Reshaping a nanobody against a glutaredoxin family protein

The target, a glutaredoxin family protein from Verrucomicrobiota: MKEKPIVYVKSGCPWCIEAEAYLKKKGIEYTVKEVRSDPAAMAEMVEISGQSKAPTMKLGGAVLADFGVEELVPFLAEQGVS

The starting nanobody: EVQLQASGGGLVQAGGSLRLSCAASGSVRSINTSAWYRQSPGKERELVAKSTVWGIYYADSVKGRFTISNDAAKNTVDLQMNSLKPEDTAVYYCNALVRLPRPGLKVIVDVWGQGTQVTVSS

Modelled complex:
């Protein structure tokens, strides 16, 4: 797989911390964009998801918005990432 | 599989009106952000109107003449075009963020419709 997920996060957010920990545990490479300190990253997250809650992940042609690890697991499976 | 279908284009005299409609079909829970773009021959596709949760944007060239609206019950996005001018001649495309019906998941995809031709004669 050559396409990396992009994960939009808010610093200090517990769900964001858990999501990154899960991705690292599974050895999944990803790009992170922090939206509190970067207005362009916030605008990007809203553009792709239609909402402003983090964490939000873009993976290929799909976006998982406002998620926890419980939602992340089945989303990754659906996208062919395990 | 989700598809957007744009319709309502055609030939119209300058000063006339057309209403474009964009309907989502397939497995769709809702339409979120939506937009209409247009492309004239030899030019880049340009944003005409965009509806978001924070507001509606119109390009300066259409402001006051075009109105974007949606119908959540029908999963459609419309563009009412009044006072049409020859420079409005273009292929019009709808685009939307579509929420898929996934229990417990907020899965969103970016979908484009096929173009519909609008030709405004002088």
């Amino acid at each position: 797989m050559k396409e990396k997920p992009i994960v939009y996060v808010k610093s200090g957010c517990p769900w964001c911390i858990e999501a990154e920990a899960y991705l690292k545990k599974k050895g999944i490479e990803y790009t992170v964009k922090e939206v509190r300190s970067d207005p362009a990253a916030m605008a990007e997250m809203v553009e792709i998801s239609g909402q402003s809650k983090a964490p939000t992940m873009k993976l290929g042609g799909a976006v998982l918005a406002d998620f926890g690890v419980e939602e992340l697991v089945p989303f990754l499976a659906e996208q062919g990432v395990s | 599989e989700v598809q957007l279908q744009a319709s309502g284009g055609g030939l119209v005299q300058a000063g006339g009106s057309l209403r474009l409609s964009c309907a989502a079909s397939g497995s769709v829970r809702s339409i979120n952000t939506s937009a209409w773009y247009r492309q004239s021959p030899g030019k880049e596709r340009e944003l005409v109107a965009k509806s978001t949760v924070w507001g509606i944007y119109y390009a300066d060239s259409v402001k006051g003449r075009f109105t974007i609206s949606n119908d959540a019950a029908k999963n459609t996005v419309d563009l009412q075009m009044n006072s049409l001018k020859p420079e409005d001649t273009a292929v019009y495309y709808c685009n939307a963020l579509v929420r898929l019906p996934r229990p417990g998941l907020k899965v969103i995809v970016d979908v484009w419709g096929q173009g519909t031709q609008v030709t405004v004669s002088s």

The site on the target spans a helix carrying V46, E47 and I48, a strand running from A62 to A65, and a helical face with E71, F75 and E78. The nanobody meets the first helix with CDR2 and stretches CDR3 across the site, bonding backbone to backbone with the strand. Numbering is sequential along each chain, rather than by an antibody scheme.

All structures and effects on binding here come from computation, not measurement. Each round mutates the incumbent, the best nanobody so far, and is judged against it.

What does L97Y do in CDR3, where the leucine rests against target I48 and S49? Result: a large predicted gain, and a new incumbent. Y97 still packs on I48, while binder N32 and T33 gain hydrogen bonds to the backbone of target S49 and E47. Binder V53 reaches target G50, and V109 leaves target A62. The broad ring may seat the nanobody better against the helix.

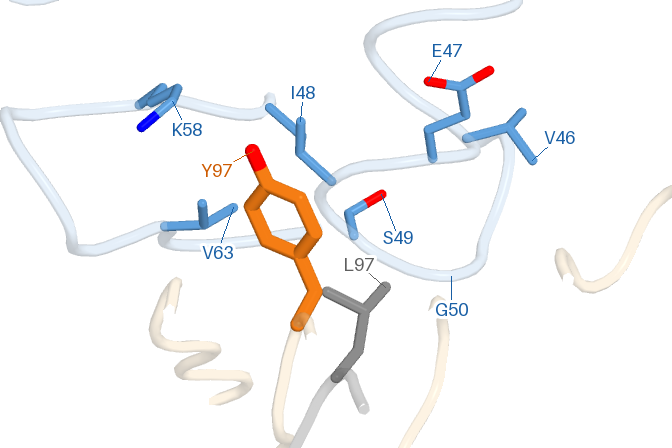
L97Y near target I48 and S49, with the old side chain gray, the new one orange and target residues blue. Dashes in these pictures mark polar contacts in a single prediction; the text counts only contacts that most of the models share.

How do W54Y, Y97I and K106V fare together? W54 lies on target M42 and V46, Y97 touches I48, and K106 holds A65 and forms a salt bridge with D66. Result: the trio scores far below the incumbent. No reliable pose emerges, and the blame cannot be assigned to any one mutation.

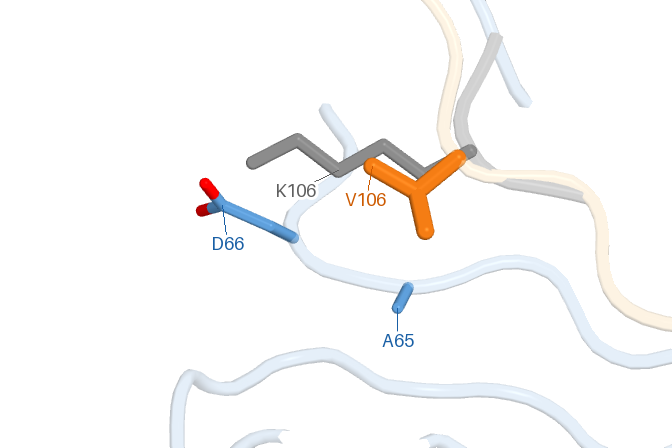
K106V beside target A65 and D66.

What about L105M, at a CDR3 leucine that touches target E71? Result: it is predicted to boost binding and is carried forward. M105 keeps E71 and adds target L64 and F75, although binder V107 eases off F75. The longer, flexible side chain probably fits this hydrophobic patch better.

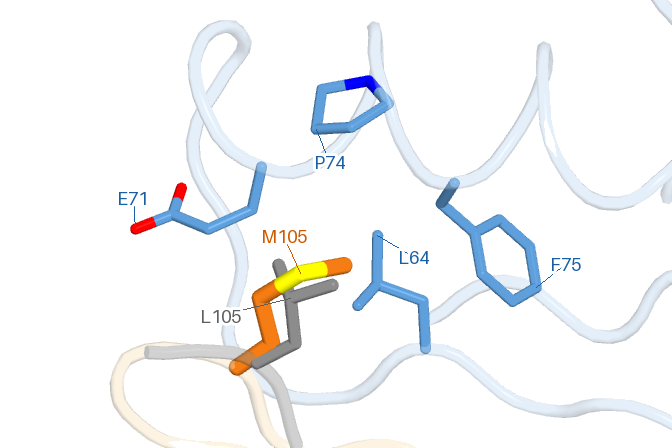
L105M with target L64, E71, P74 and F75.

What happens with K50Y, at the CDR2 lysine that forms a salt bridge with target E47? Result: a large predicted loss. The tyrosine only grazes E47. A neutral ring cannot replace the charge pairing, which likely anchors CDR2.

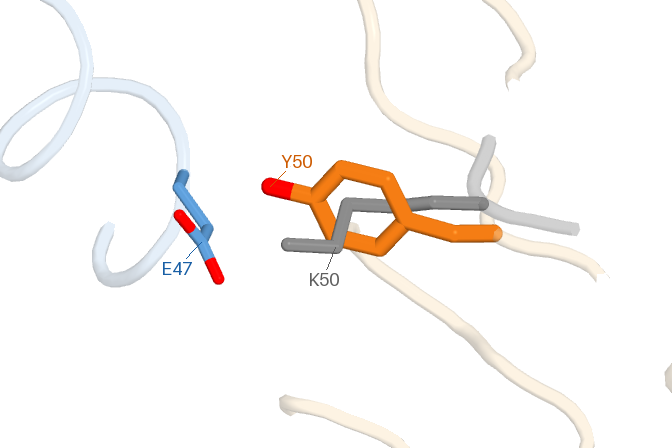
K50Y opposite target E47.

How does Y97K, a lysine for the ring on target I48, compare? Result: it is strongly disfavored by the calculation, which finds no dependable pose. A slim, charged side chain probably covers the isoleucine poorly, and target K58 nearby could repel it.

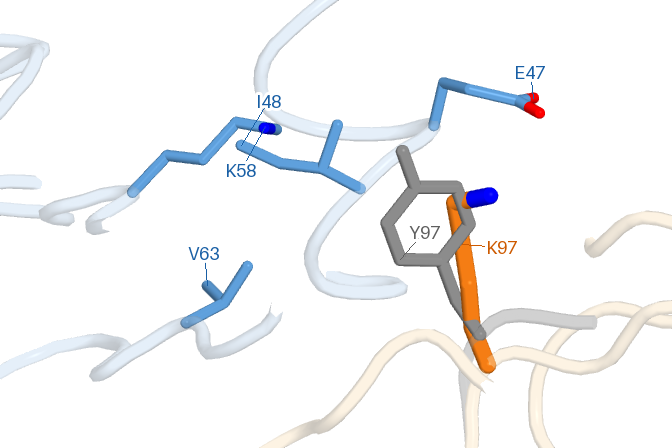
Y97K with target E47, I48, K58 and V63.

What comes of K106Y, I108W and D110S in CDR3? K106 contacts target A65 and D66, I108 packs on S49 and V63, and D110 lies on G61, each making a backbone hydrogen bond. Result: a steep predicted loss, with no convincing pose. Added bulk or lost charges may disturb the pairing with the strand, but the mutations cannot be separated.

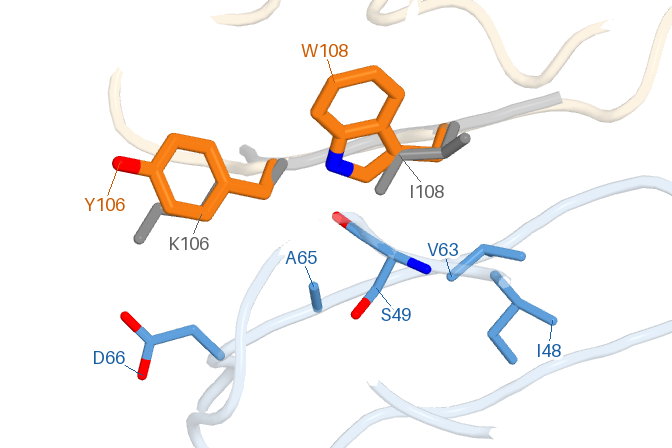
I108W and K106Y near target S49, V63, A65 and D66.

What does V53P do in CDR2, where the valine touches target G50? Result: predicted binding is about unchanged, and the incumbent stays. Proline keeps G50 and adds target V46, so the loop appears to accept a compact, rigid residue without benefiting.

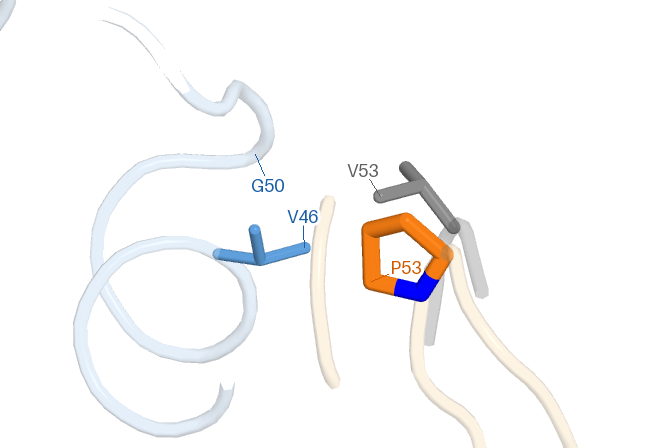
V53P beside target V46 and G50.

And Y97W, which enlarges the ring on target I48? Result: it scores level with the incumbent and is not kept. Tryptophan touches target K58 and V63 as well as I48. There seems to be room for more aromatic surface, but little reward.

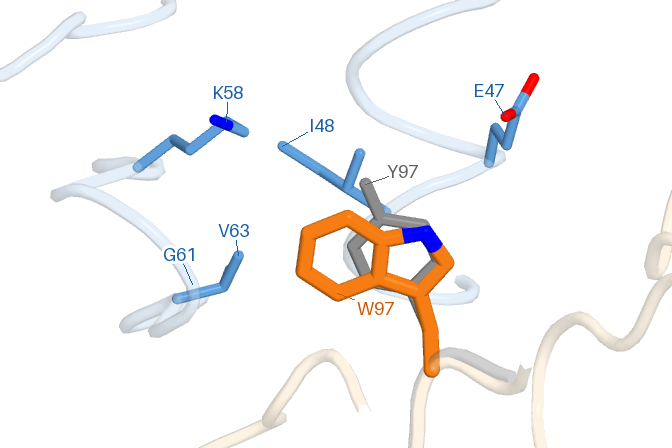
Y97W with target I48, K58 and V63.

How do Y97F, R102I and K106R work out? Y97 sits on target I48, R102 pairs with E78, and K106 contacts A65 and D66. Result: a computed tie, leaving the incumbent in place. F97 stays on I48, while I102 has no stable partner. R106 keeps A65 and trades D66 for target Q51 and a hydrogen bond to the S49 backbone. The tyrosine hydroxyl and both salt bridges look dispensable here, though gains and losses may cancel.

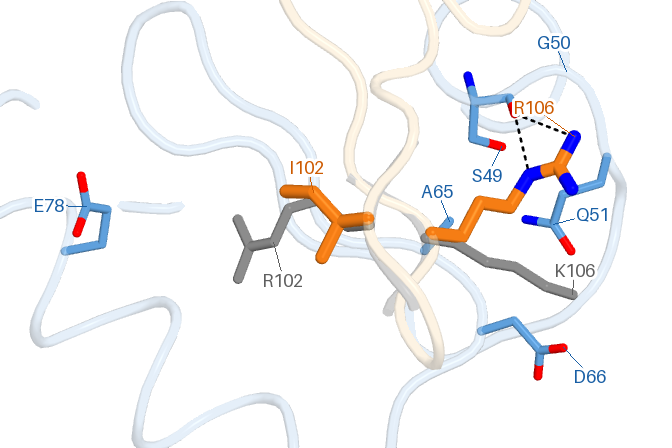
K106R and R102I with target S49, Q51, A65, D66 and E78.

What about Y97V, a small hydrophobic residue in place of the ring on target I48? Result: it is predicted to diminish binding sharply. No pose is trustworthy. Since leucine also trails tyrosine, hydrophobicity alone seems insufficient, and the ring's size and flat shape likely matter.

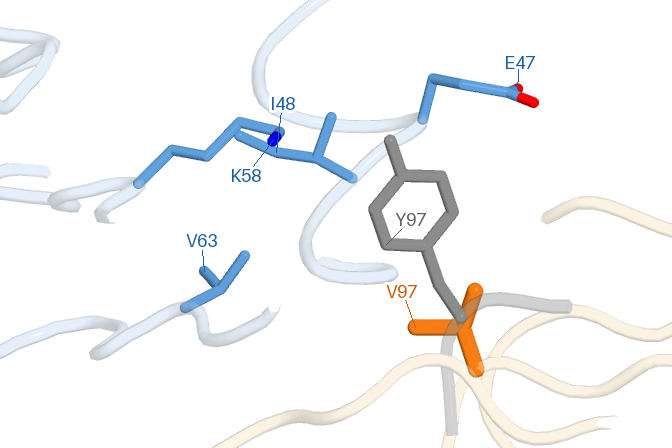
Y97V near target I48, K58 and V63.

What does V107G do to a CDR3 valine that only brushes target V63, L64 and F75? Result: the variant scores far below the incumbent and lacks a reliable pose. Such light contacts do not explain this. Valine favors an extended backbone, so glycine may loosen the segment that pairs with the target strand.

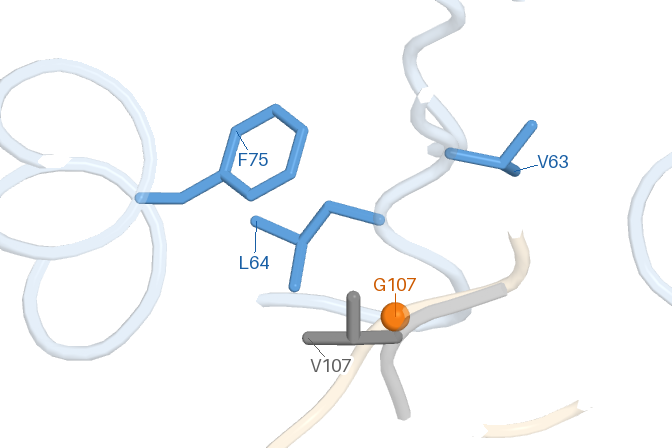
V107G, laid onto the earlier design's pose, beside target V63, L64 and F75.

How does I108F fare, where isoleucine packs on target S49 and V63 and bonds to the V63 backbone? Result: no appreciable predicted change, so I108 stays. Phenylalanine preserves those interactions. Binder V107 regains target F75, while N32 loses target S49 and G50. Either hydrophobic side chain seems to serve.

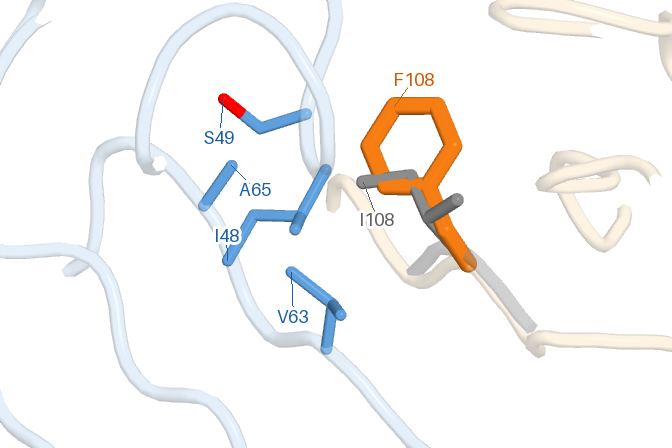
I108F with target I48, S49, V63 and A65.

What follows from T33Y in CDR1, where threonine hydrogen-bonds to the backbone of target E47? Result: a predicted loss. Tyrosine packs on E47 without the bond, and binder N32 comes away from target S49 and G50. The short threonine probably places its hydroxyl where a long ring cannot.

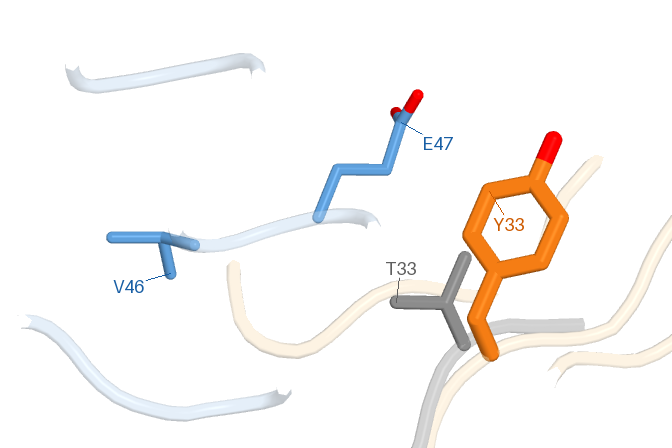
T33Y beside target V46 and E47.

What about T33V, T52G and V109L together? T33 bonds to target E47, T52 packs on it, and V109 just skims G61. Result: the calculation heavily disfavors the set. V33 touches E47 but cannot hydrogen-bond through its side chain, G52 makes no lasting contact, and L109 reaches target A62. Binder N32 loses its contacts, and V53 shifts from target G50 to V46. A looser hold around E47 is a plausible cause, though no mutation is isolated.

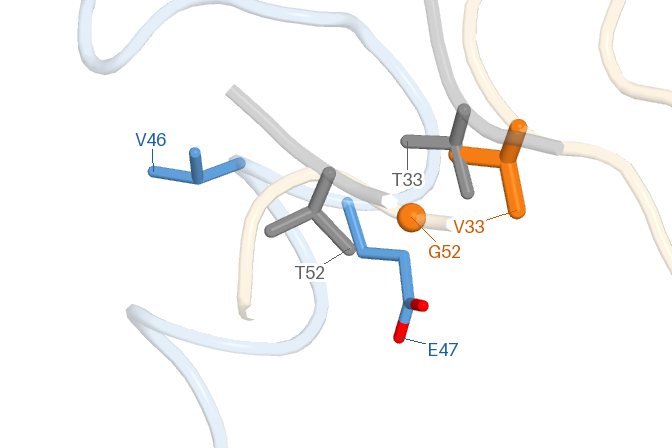
T33V and T52G near target V46 and E47.

How does Y97R compare, with arginine replacing the ring on target I48? Result: a large predicted loss, without a credible pose. Arginine has length and a flat tip, but like lysine it brings positive charge to a spot that appears to prefer an aromatic face.

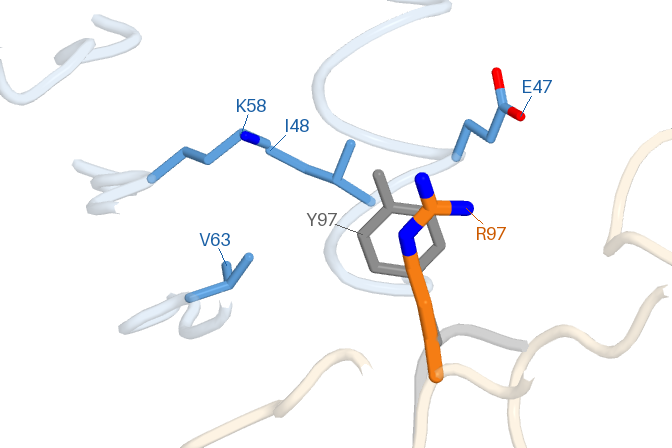
Y97R with target E47, I48, K58 and V63.

What does V53H do at the valine touching target G50? Result: it scores below the incumbent. Histidine keeps the contact and adds a hydrogen bond to the G50 backbone, so the contacts do not explain the drop. Compact, nonpolar valine and proline may simply fit more comfortably.

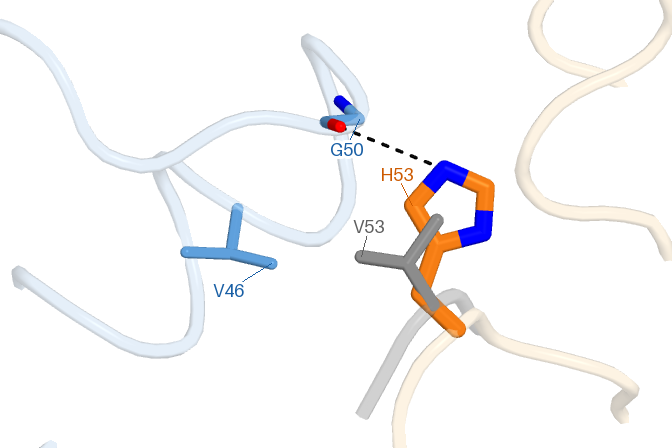
V53H beside target V46 and G50.

How do V53P, W54L and G104D combine? V53 touches target G50, W54 covers M42 and V46, and G104 hardly reaches E71. Result: the calculation favors them, and all three enter the incumbent. P53 packs on target V46, L54 on A43 and V46, and D104 still only grazes E71. Binder Y97 gains target K58, while M105 loses F75. The CDR2 tip may now fit the helix more closely. V53P alone is neutral, so the gain presumably involves the other mutations, singly or in combination.

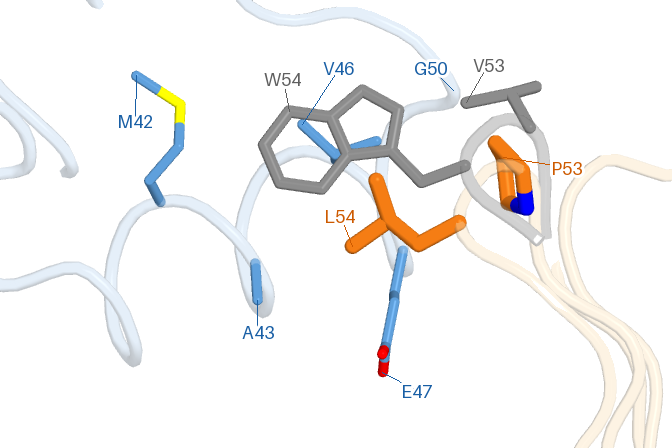
W54L and V53P with target M42, A43, V46 and G50.

What happens with V107T, which puts a hydroxyl on the residue lightly touching target V63, L64 and F75? Result: it is predicted to diminish binding greatly. T107 makes the same faint contacts, but binder M105 loses target L64 and E71, and Y97 loses K58. New backbone-directed hydrogen bonds, from binder R99 to target S49 and K106 to D66, do not compensate. Together with the glycine result, this suggests that a nonpolar side chain here helps position CDR3.

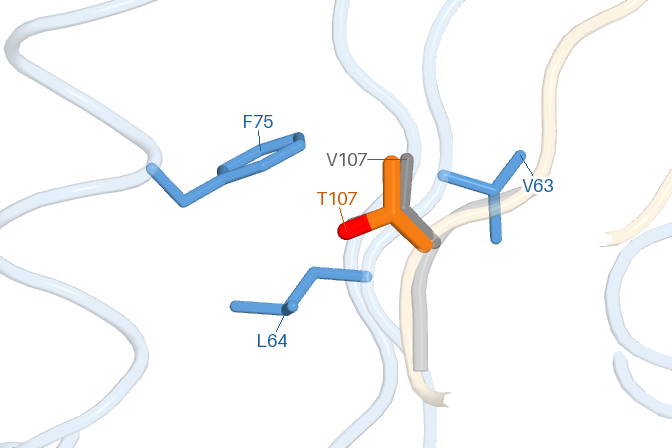
V107T beside target V63, L64 and F75.

The best design overall carries V53P, W54L, Y97, G104D and L105M, with Y97 coming from the L97Y mutation, and it scores far above the start with a confidently modelled interface.

Its sequence: EVQLQASGGGLVQAGGSLRLSCAASGSVRSINTSAWYRQSPGKERELVAKSTPLGIYYADSVKGRFTISNDAAKNTVDLQMNSLKPEDTAVYYCNAYVRLPRPDMKVIVDVWGQGTQVTVSS

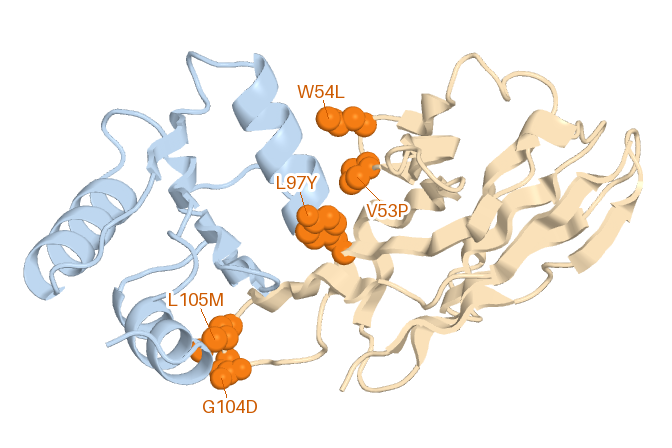
The final complex, with the target pale blue, the binder pale orange and side chains that differ from the start as orange spheres.

So what does this target want? The predictions favor an aromatic ring at binder position 97, over target I48. Tyrosine and tryptophan do equally well, and phenylalanine is tolerated alongside other mutations. Around target E47, they favor K50 for its salt bridge and T33 for its hydrogen bond to the backbone, with compact nonpolar residues at the CDR2 tip against V46.

Along the target strand, they favor a CDR3 that keeps its backbone pairing through binder positions 106, 108 and 110, with methionine at 105 toward target L64, valine at 107, and isoleucine or phenylalanine at 108. The salt bridges to target D66 and E78 look more negotiable. The calculations argue against aliphatic or positively charged residues at 97, tyrosine at 33 or 50, histidine at 53, and glycine or threonine at 107, however little that position seems to touch.